Fitting a nanobody to a TumE family protein

The target was a TumE family toxin-antitoxin protein from Gammaproteobacteria. Its site posed a problem of mixed chemistry: helices and strands presented aliphatic and aromatic side chains among charged and polar ones. A binder had to cover greasy surface without stranding polar groups away from water.

Target sequence: MNPDQGMENLLEMNGWIIQQERGYWVRLEAWRVEPSEHIPHGIRYNLTLHDHHNQRLMGFDNAHVPKAGRKRGYKGRIVEYDHQHTDMNCKGEPYCFESPAQLIEDFWTAVDDCLKKHGVIG

Starting nanobody (VHH): QVQLQESGGGSVQPGGSLTLSCAASGYTSSDITIGWFRQAPGKENEGVAAIDLDSGGTTYADSVKGRFTISRDNAKDTVYLRMNSLKPEDTAIYYCASYSWSSIRRLESIYWGQGTQVTVSS

This is the structural model for those sequences.
């Protein structure tokens, strides 16, 4: 996939809400920002999974840029939000942003894993 | 070839109602979702409502819950967005879009309609 096309496709998904089984649901948020040292790829994103009580279970996001743990390149994870969230109180791992397509593939893989863990899918 | 054509846009006063239609054809997959999106001048694209044509499941953005209803007819070629209690903030070009589960997961291009203008002003 052309990197410019992947970026445009990701931005087109901004505001999407995607139903999962048993009342679980996904929200995709992505928007263009001025490229910076912390967000050199120029995209802020917040991709989240919620349960049927609207509790956030996990997410990938770079909406905040804390000072500690400096990262460069397409690293979209930052210290305050430098973890993949797998449940409401679970510490995630730092995520290295490589491309919009890889971000989406990794996010949906994590969604599938979380839904299996909660017995929502097989 | 997927084809989408919106209709039903127009001008109304605040508090008024409109129903948008999306005539949709050309699908080769059974896991199709039709979504309504809107873009106001100077704003980013926003997902409004979506319906899964297979299951009938619906989703809504928080900004329109309780005011907008997405539905489809029994012939299954037309998806409707009934918009009640319209506000000036709802003024936008409304687009319908078609996508599948596999397209979302692979960050592939989405099929968009041409758009229909909705204007809410006193």
């Amino acid at each position: 996939m052309n990197p410019d096309q992947g970026m445009e496709n990701l931005l087109e998904m901004n505001g999407w809400i995607i139903q999962q089984e048993r009342g679980y649901w996904v929200r995709l948020e992505a928007w263009r920002v001025e490229p910076s040292e912390h967000i050199p790829h120029g995209i802020r994103y917040n991709l989240t999974l919620h349960d049927h009580h609207n509790q956030r279970l996990m997410g990938f996001d770079n909406a905040h840029v804390p000072k500690a743990g400096r990262k460069r390149g397409y690293k979209g994870r930052i210290v305050e939000y430098d973890h993949q969230h797998t449940d409401m109180n679970c510490k995630g791992e730092p995520y290295c942003f490589e491309s919009p397509a890889q971000l989406i593939e990794d996010f949906w893989t994590a969604v599938d894993d979380c839904l299996k863990k909660h017995g929502v899918i097989g | 070839q997927v084809q989408l054509q919106e209709s039903g846009g127009g001008s109304v006063q605040p508090g008024g109602s409109l129903t948008l239609s999306c005539a949709a054809s050309g699908y080769t997959s059974s896991d199709i979702t039709i979504g309504w999106f809107r873009q106001a001048p100077g704003k980013e694209n926003e997902g409004v409502a979506a319906i899964d044509l297979d299951s009938g499941g619906t989703t809504y953005a928080d900004s329109v819950k309780g005011r907008f209803t997405i539905s489809r007819d029994n012939a299954k070629d037309t998806v409707y967005l009934r918009m009640n209690s319209l506000k000036p903030e709802d003024t936008a070009i409304y687009y319908c879009a078609s996508y599948s589960w596999s397209s979302i997961r692979r960050l592939e291009s989405i099929y968009w309609g041409q758009g229909t203008q909705v204007t809410v002003s006193s």

All structures were modelled and all binding effects predicted from them, so nothing here was measured. Numbering runs sequentially along each chain, without an antibody scheme. Each mutant was made from, and compared with, the best design at that point, called the parent sequence.

1. The binder with Leu107Ile was predicted to be a far weaker hit than the parent sequence. In CDR3, Leu107 had nestled among target Gly6, Asn9, Leu10, Met13, Pro100, Ala101 and Ile104, with a backbone hydrogen bond to Asn9. The mutant could not be placed reliably. Isoleucine is just as greasy but branches closer to the backbone, so shape was the likely problem.

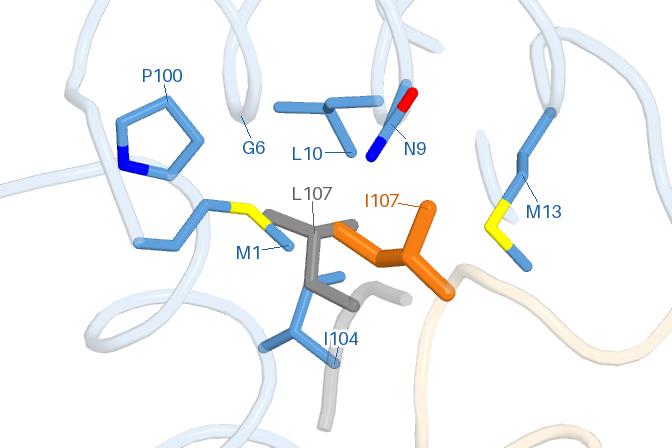
Leu107Ile, with the old side chain in gray, the new one in orange and target residues, including Asn9, Leu10 and Met13, in blue. In every panel, a dashed line is a polar contact in that particular model; the text counts only contacts that most of the models share.

2. Leu107His/Ile110Ser was expected to make the binder less potent. Besides replacing the same leucine, it removed the CDR3 isoleucine that had rested against target Trp16, and no trustworthy binding mode emerged. Polar replacements probably suited these nonpolar contacts poorly, though the blame could not be divided.

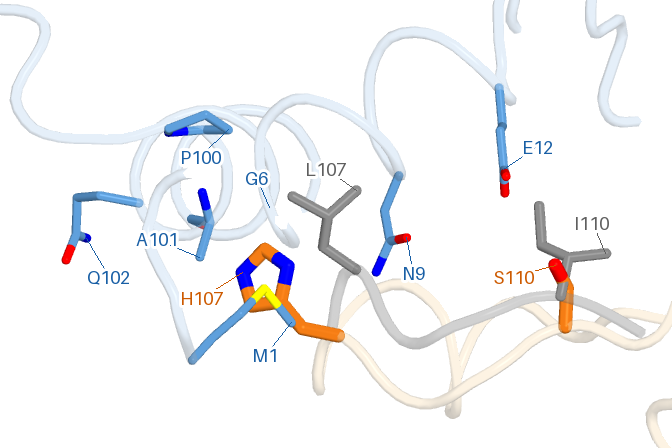
Leu107His/Ile110Ser laid onto the parent's pose, near target Asn9, Glu12 and Pro100.

3. Modelled with the target, Thr58Ser/Tyr99Arg seemed a far weaker binder. Neither Thr58 in CDR2 nor Tyr99 in CDR3 had held a consistent target contact, and the mutant's placement was uncertain, so contacts did not explain the loss. A new charge near hydrophobic target residues was one possible cause.

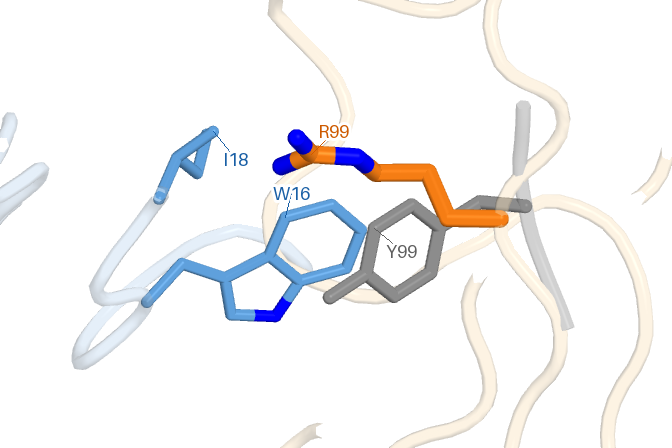
Tyr99Arg superimposed on the parent's pose, beside target Trp16 and Ile18.

4. For Arg105Lys/Ser109Lys, the computed verdict was inconsequential. In CDR3, lysine kept arginine's contact with target Trp108 but lost its salt bridge to target Asp112, while binder position 109 still only grazed target Asn9. Binder Gly47 gained a backbone hydrogen bond with target Gly15, and binder Trp101 reached target Ile18, which may have compensated. The starting design remained the parent sequence.

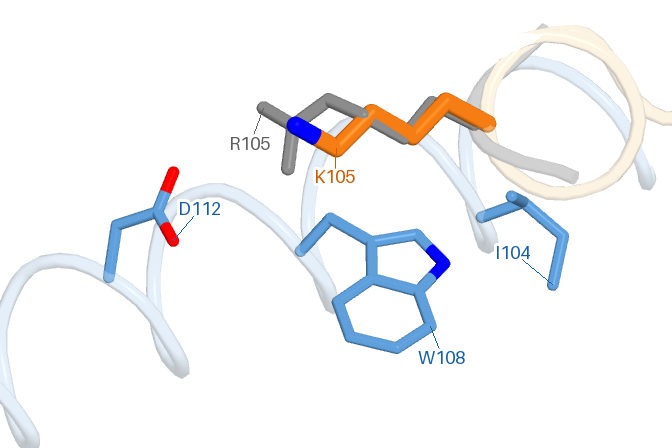
Arg105Lys with target Ile104, Trp108 and Asp112.

5. The binder with Thr33Ile was a stronger predicted hit. This CDR1 position went from having no persistent contact to brushing target Trp16, and binder Ile104 gained a contact with target Met13. Replacing a hydroxyl with hydrocarbon plausibly gave the indole ring a more compatible neighbour. The edit was carried forward.

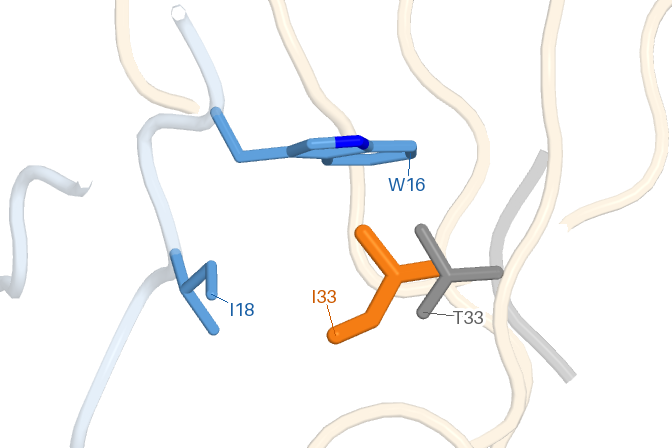
Thr33Ile beside target Trp16 and Ile18.

6. Glu108Ser was predicted to render the binder less potent. The CDR3 glutamate had skimmed target Met1 and Asn9, and serine skimmed only Asn9. Hydrogen bonds even appeared from binder Glu44 to target Asn14 and between the backbones of binder Gly47 and target Gly15, so the contacts offered no clear reason for the decline.

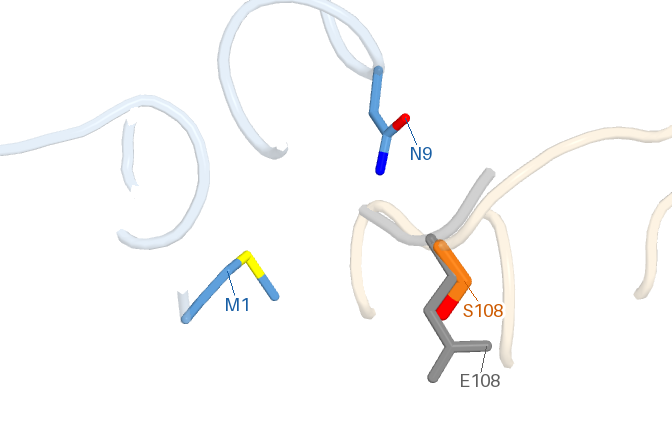
Glu108Ser near target Met1 and Asn9.

7. In the modelled complex, Ser98Gln/Arg105Gly looked like a much weaker binder. Within CDR3, Ser98 had lightly touched target Trp16, while Arg105 had lain against target Trp108 and paired with target Asp112. The mutant found no dependable pose. Glycine could supply neither of arginine's interactions, but crowding by the larger glutamine may also have contributed.

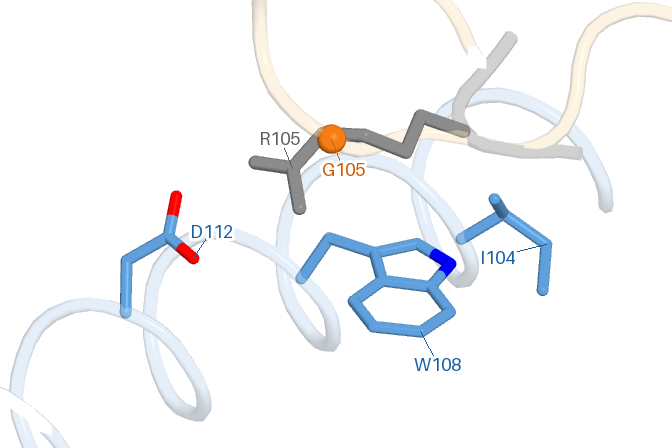
Arg105Gly laid onto the parent's pose, with target Ile104, Trp108 and Asp112.

8. The predicted verdict on Glu108Pro was strongly detrimental. Binder Glu108 had made only glancing contacts with target Met1 and Asn9, yet this mutant had no convincing placement. Since serine also did worse, glutamate may have supported the loop's shape or charge balance, with proline adding backbone strain.

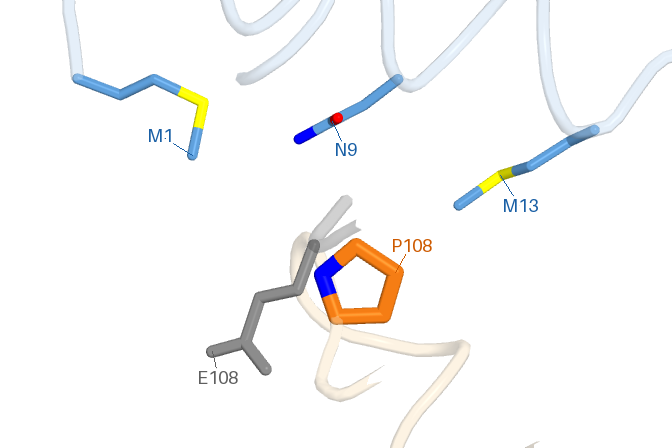
Glu108Pro near target Met1, Asn9 and Met13.

9. The binder with Gly57Leu/Ile110Gly was computed to be a far stronger hit. In CDR2, Gly57 had just grazed target Gln19, whereas leucine settled against target Ile17. In CDR3, Gly110 gave up isoleucine's contacts with target Glu12 and Trp16. The pose shifted: binder Ile33 closed onto target Trp16, framework Phe37 moved from that tryptophan to target Glu12, framework Glu44 formed a salt bridge with target Arg32, and binder Thr59 left target Gln19. A new hydrophobic contact and room to reseat may both have helped, but neither edit was tested alone. Both joined Thr33Ile in the parent sequence.

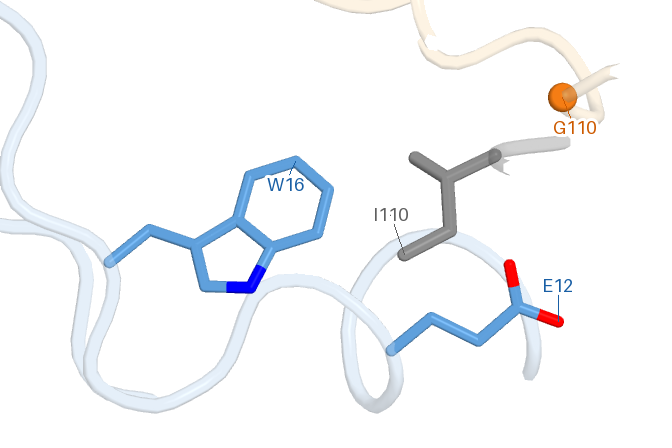
Ile110Gly with target Glu12 and Trp16.

10. Leu107Val was expected to leave the binder less potent. Valine kept the backbone hydrogen bond to target Asn9 and much of the surrounding contact, but no longer reached target Met13 or Pro100. Binder Asp52 also lost its hydrogen bond to the backbone of target Gln19. Together with the isoleucine result, this suggested that the pocket suited leucine's reach and more distant branch point.

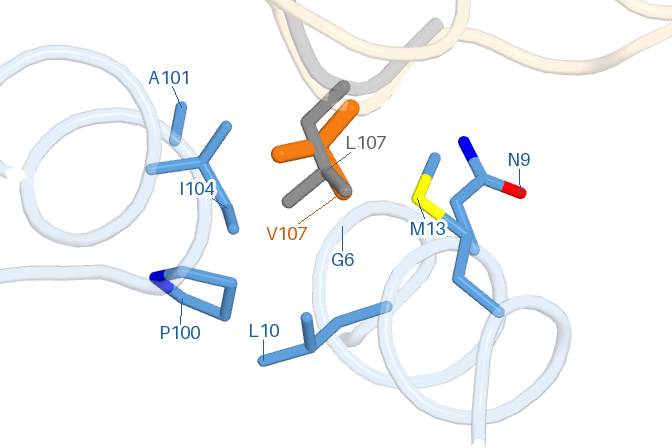
Leu107Val among target residues including Asn9, Leu10, Met13 and Pro100.

11. Ile32Pro/Ile104Phe, modelled on the target, appeared to bind far more weakly. In CDR1, proline lost a faint contact with target Ile18. In CDR3, phenylalanine kept target Met13, Trp16 and Ile18 and added Leu28, but exchanged packing against target Trp108 for a backbone hydrogen bond. Binder Leu57 gained contact with target Gln19 as binder Asp52 lost its bond there. The ring may have been too bulky, or proline may have distorted CDR1.

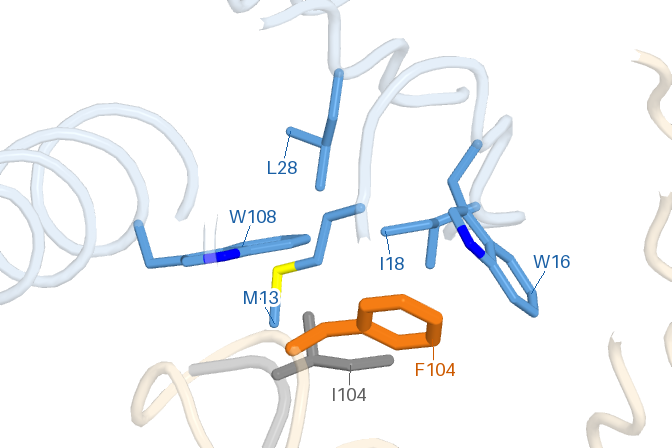
Ile104Phe with target Met13, Trp16, Ile18, Leu28 and Trp108.

12. For Trp101Ser, the prediction came back essentially neutral. The CDR3 tryptophan had leaned on target Ile18 and Trp108, and serine made no lasting contact. Binder Tyr99 gained target Met13, while binder Asp52 and Ser55 lost their contacts with target Gln19 and binder Thr59 lost target Trp16. The large ring apparently brought little net benefit. The edit was not kept.

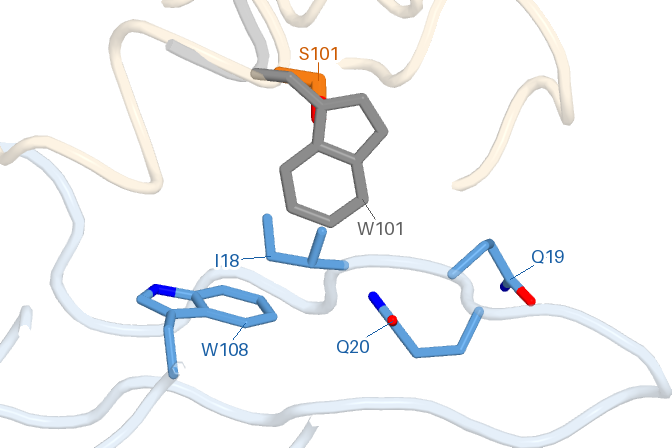
Trp101Ser near target Ile18, Gln19, Gln20 and Trp108.

13. The binder with Trp101Leu was predicted to be a stronger hit than the parent sequence. Leucine only brushed target Ile18 and no longer met target Trp108. The gains and losses elsewhere matched those with serine, so they could not explain the difference. Perhaps a medium-sized nonpolar side chain preserved some cover without tryptophan's bulk. The edit was carried forward.

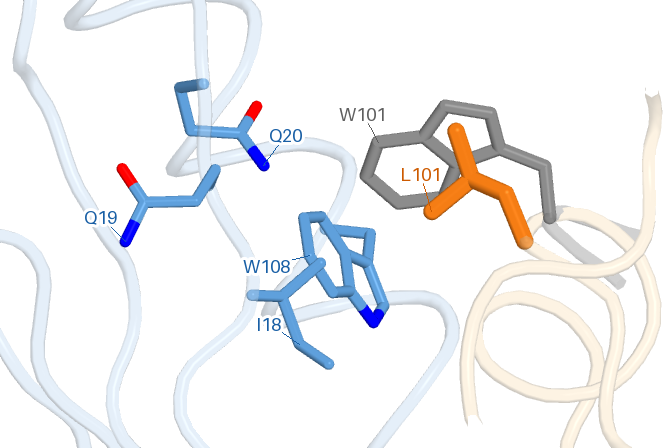
Trp101Leu near target Ile18, Gln19, Gln20 and Trp108.

14. Ser103Asp/Ile104Gln was computed to make the binder far less potent. In CDR3, Asp103 lost serine's light touch on target Met13, and Gln104 kept target Met13 and Ile18 but lost Trp16. Binder Leu57 left target Ile17, and binder Phe37 swung from target Glu12 to Trp16. New contacts from framework Glu44 and Asn45 to target Trp31 and Glu12, respectively, evidently did not compensate. Stripping water from polar groups at this greasy patch was a likely cost.

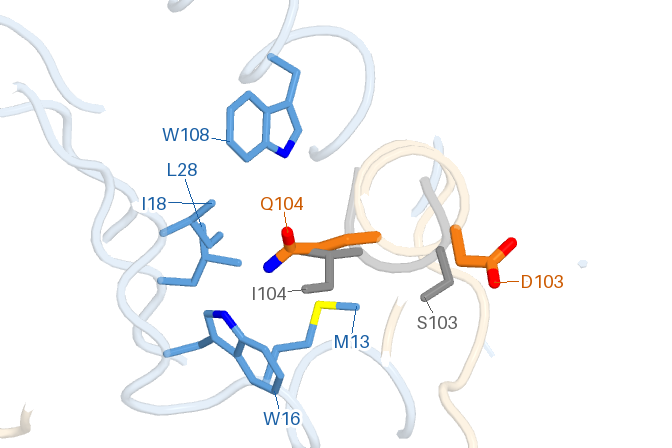
Ser103Asp/Ile104Gln with target residues including Met13, Trp16 and Ile18.

15. As modelled, Tyr99Leu/Arg106Phe seemed a much weaker binder. In CDR3, Leu99 retained contact with target Met13 and Trp16 but lost tyrosine's hydrogen bond to target Glu12, while position 106 skimmed target Met1 as before. Binder Ile104 lost target Trp16, binder Leu57 slid from target Ile17 to Gln19, binder Phe37 moved from target Glu12 to Trp16, and binder Ile33 gained target Ile18. The tyrosine may have helped hold the interface in register, though its edit was not isolated.

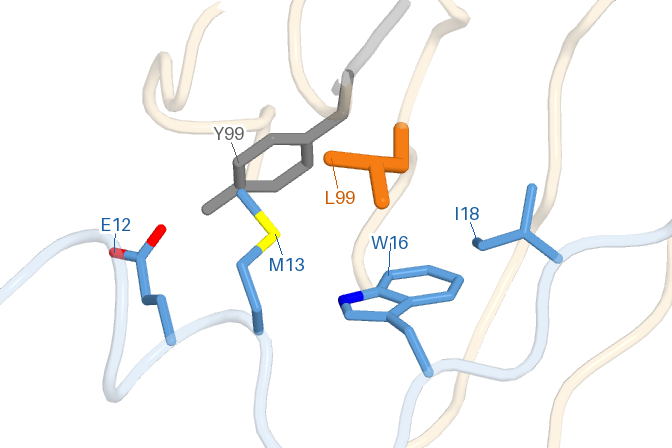
Tyr99Leu with target Glu12, Met13, Trp16 and Ile18.

The best design overall carried Thr33Ile/Gly57Leu/Trp101Leu/Ile110Gly. It was predicted to bind far better than the start, with a confidently modelled interface.

Final sequence: QVQLQESGGGSVQPGGSLTLSCAASGYTSSDIIIGWFRQAPGKENEGVAAIDLDSGLTTYADSVKGRFTISRDNAKDTVYLRMNSLKPEDTAIYYCASYSLSSIRRLESGYWGQGTQVTVSS

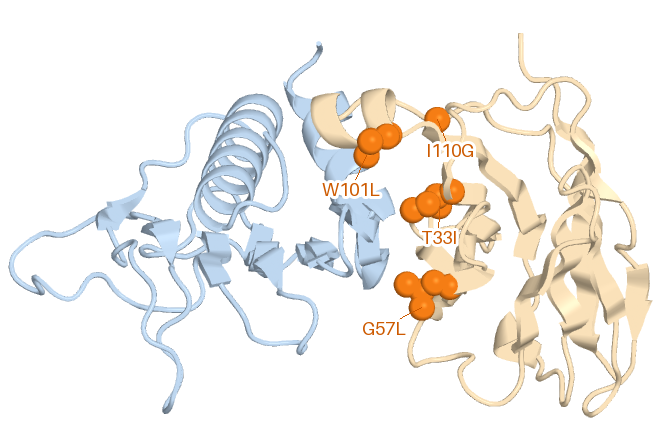
The whole final complex, with the target in pale blue, the binder in pale orange and side chains that differ from the start as orange spheres.

The predictions favored a hydrophobic centre with matched polar groups around it. In CDR3, that meant Leu107 against the target's helices, aliphatic Ile104 over target Met13, Trp16 and Ile18, and Tyr99 combining ring contact with a hydrogen bond to target Glu12. Binder position 105 suited a long cationic side chain near target Trp108 and Asp112, although the salt bridge itself looked dispensable.

Along the target's strands, the favored design placed binder Ile33 and Ala50 on target Trp16 and binder Leu57 on target Ile17, the last in combination with glycine at binder position 110. Framework Phe37 and Trp112 lay against target Glu12, and framework Glu44 paired with target Arg32. At binder position 101, leucine was preferred over tryptophan despite touching less.

The predictions disfavored beta-branched replacements for binder Leu107 and serine or proline for binder Glu108. On the less certain evidence of paired edits, they also argued against polar or aromatic residues at binder position 104, glycine at 105, and giving up Tyr99.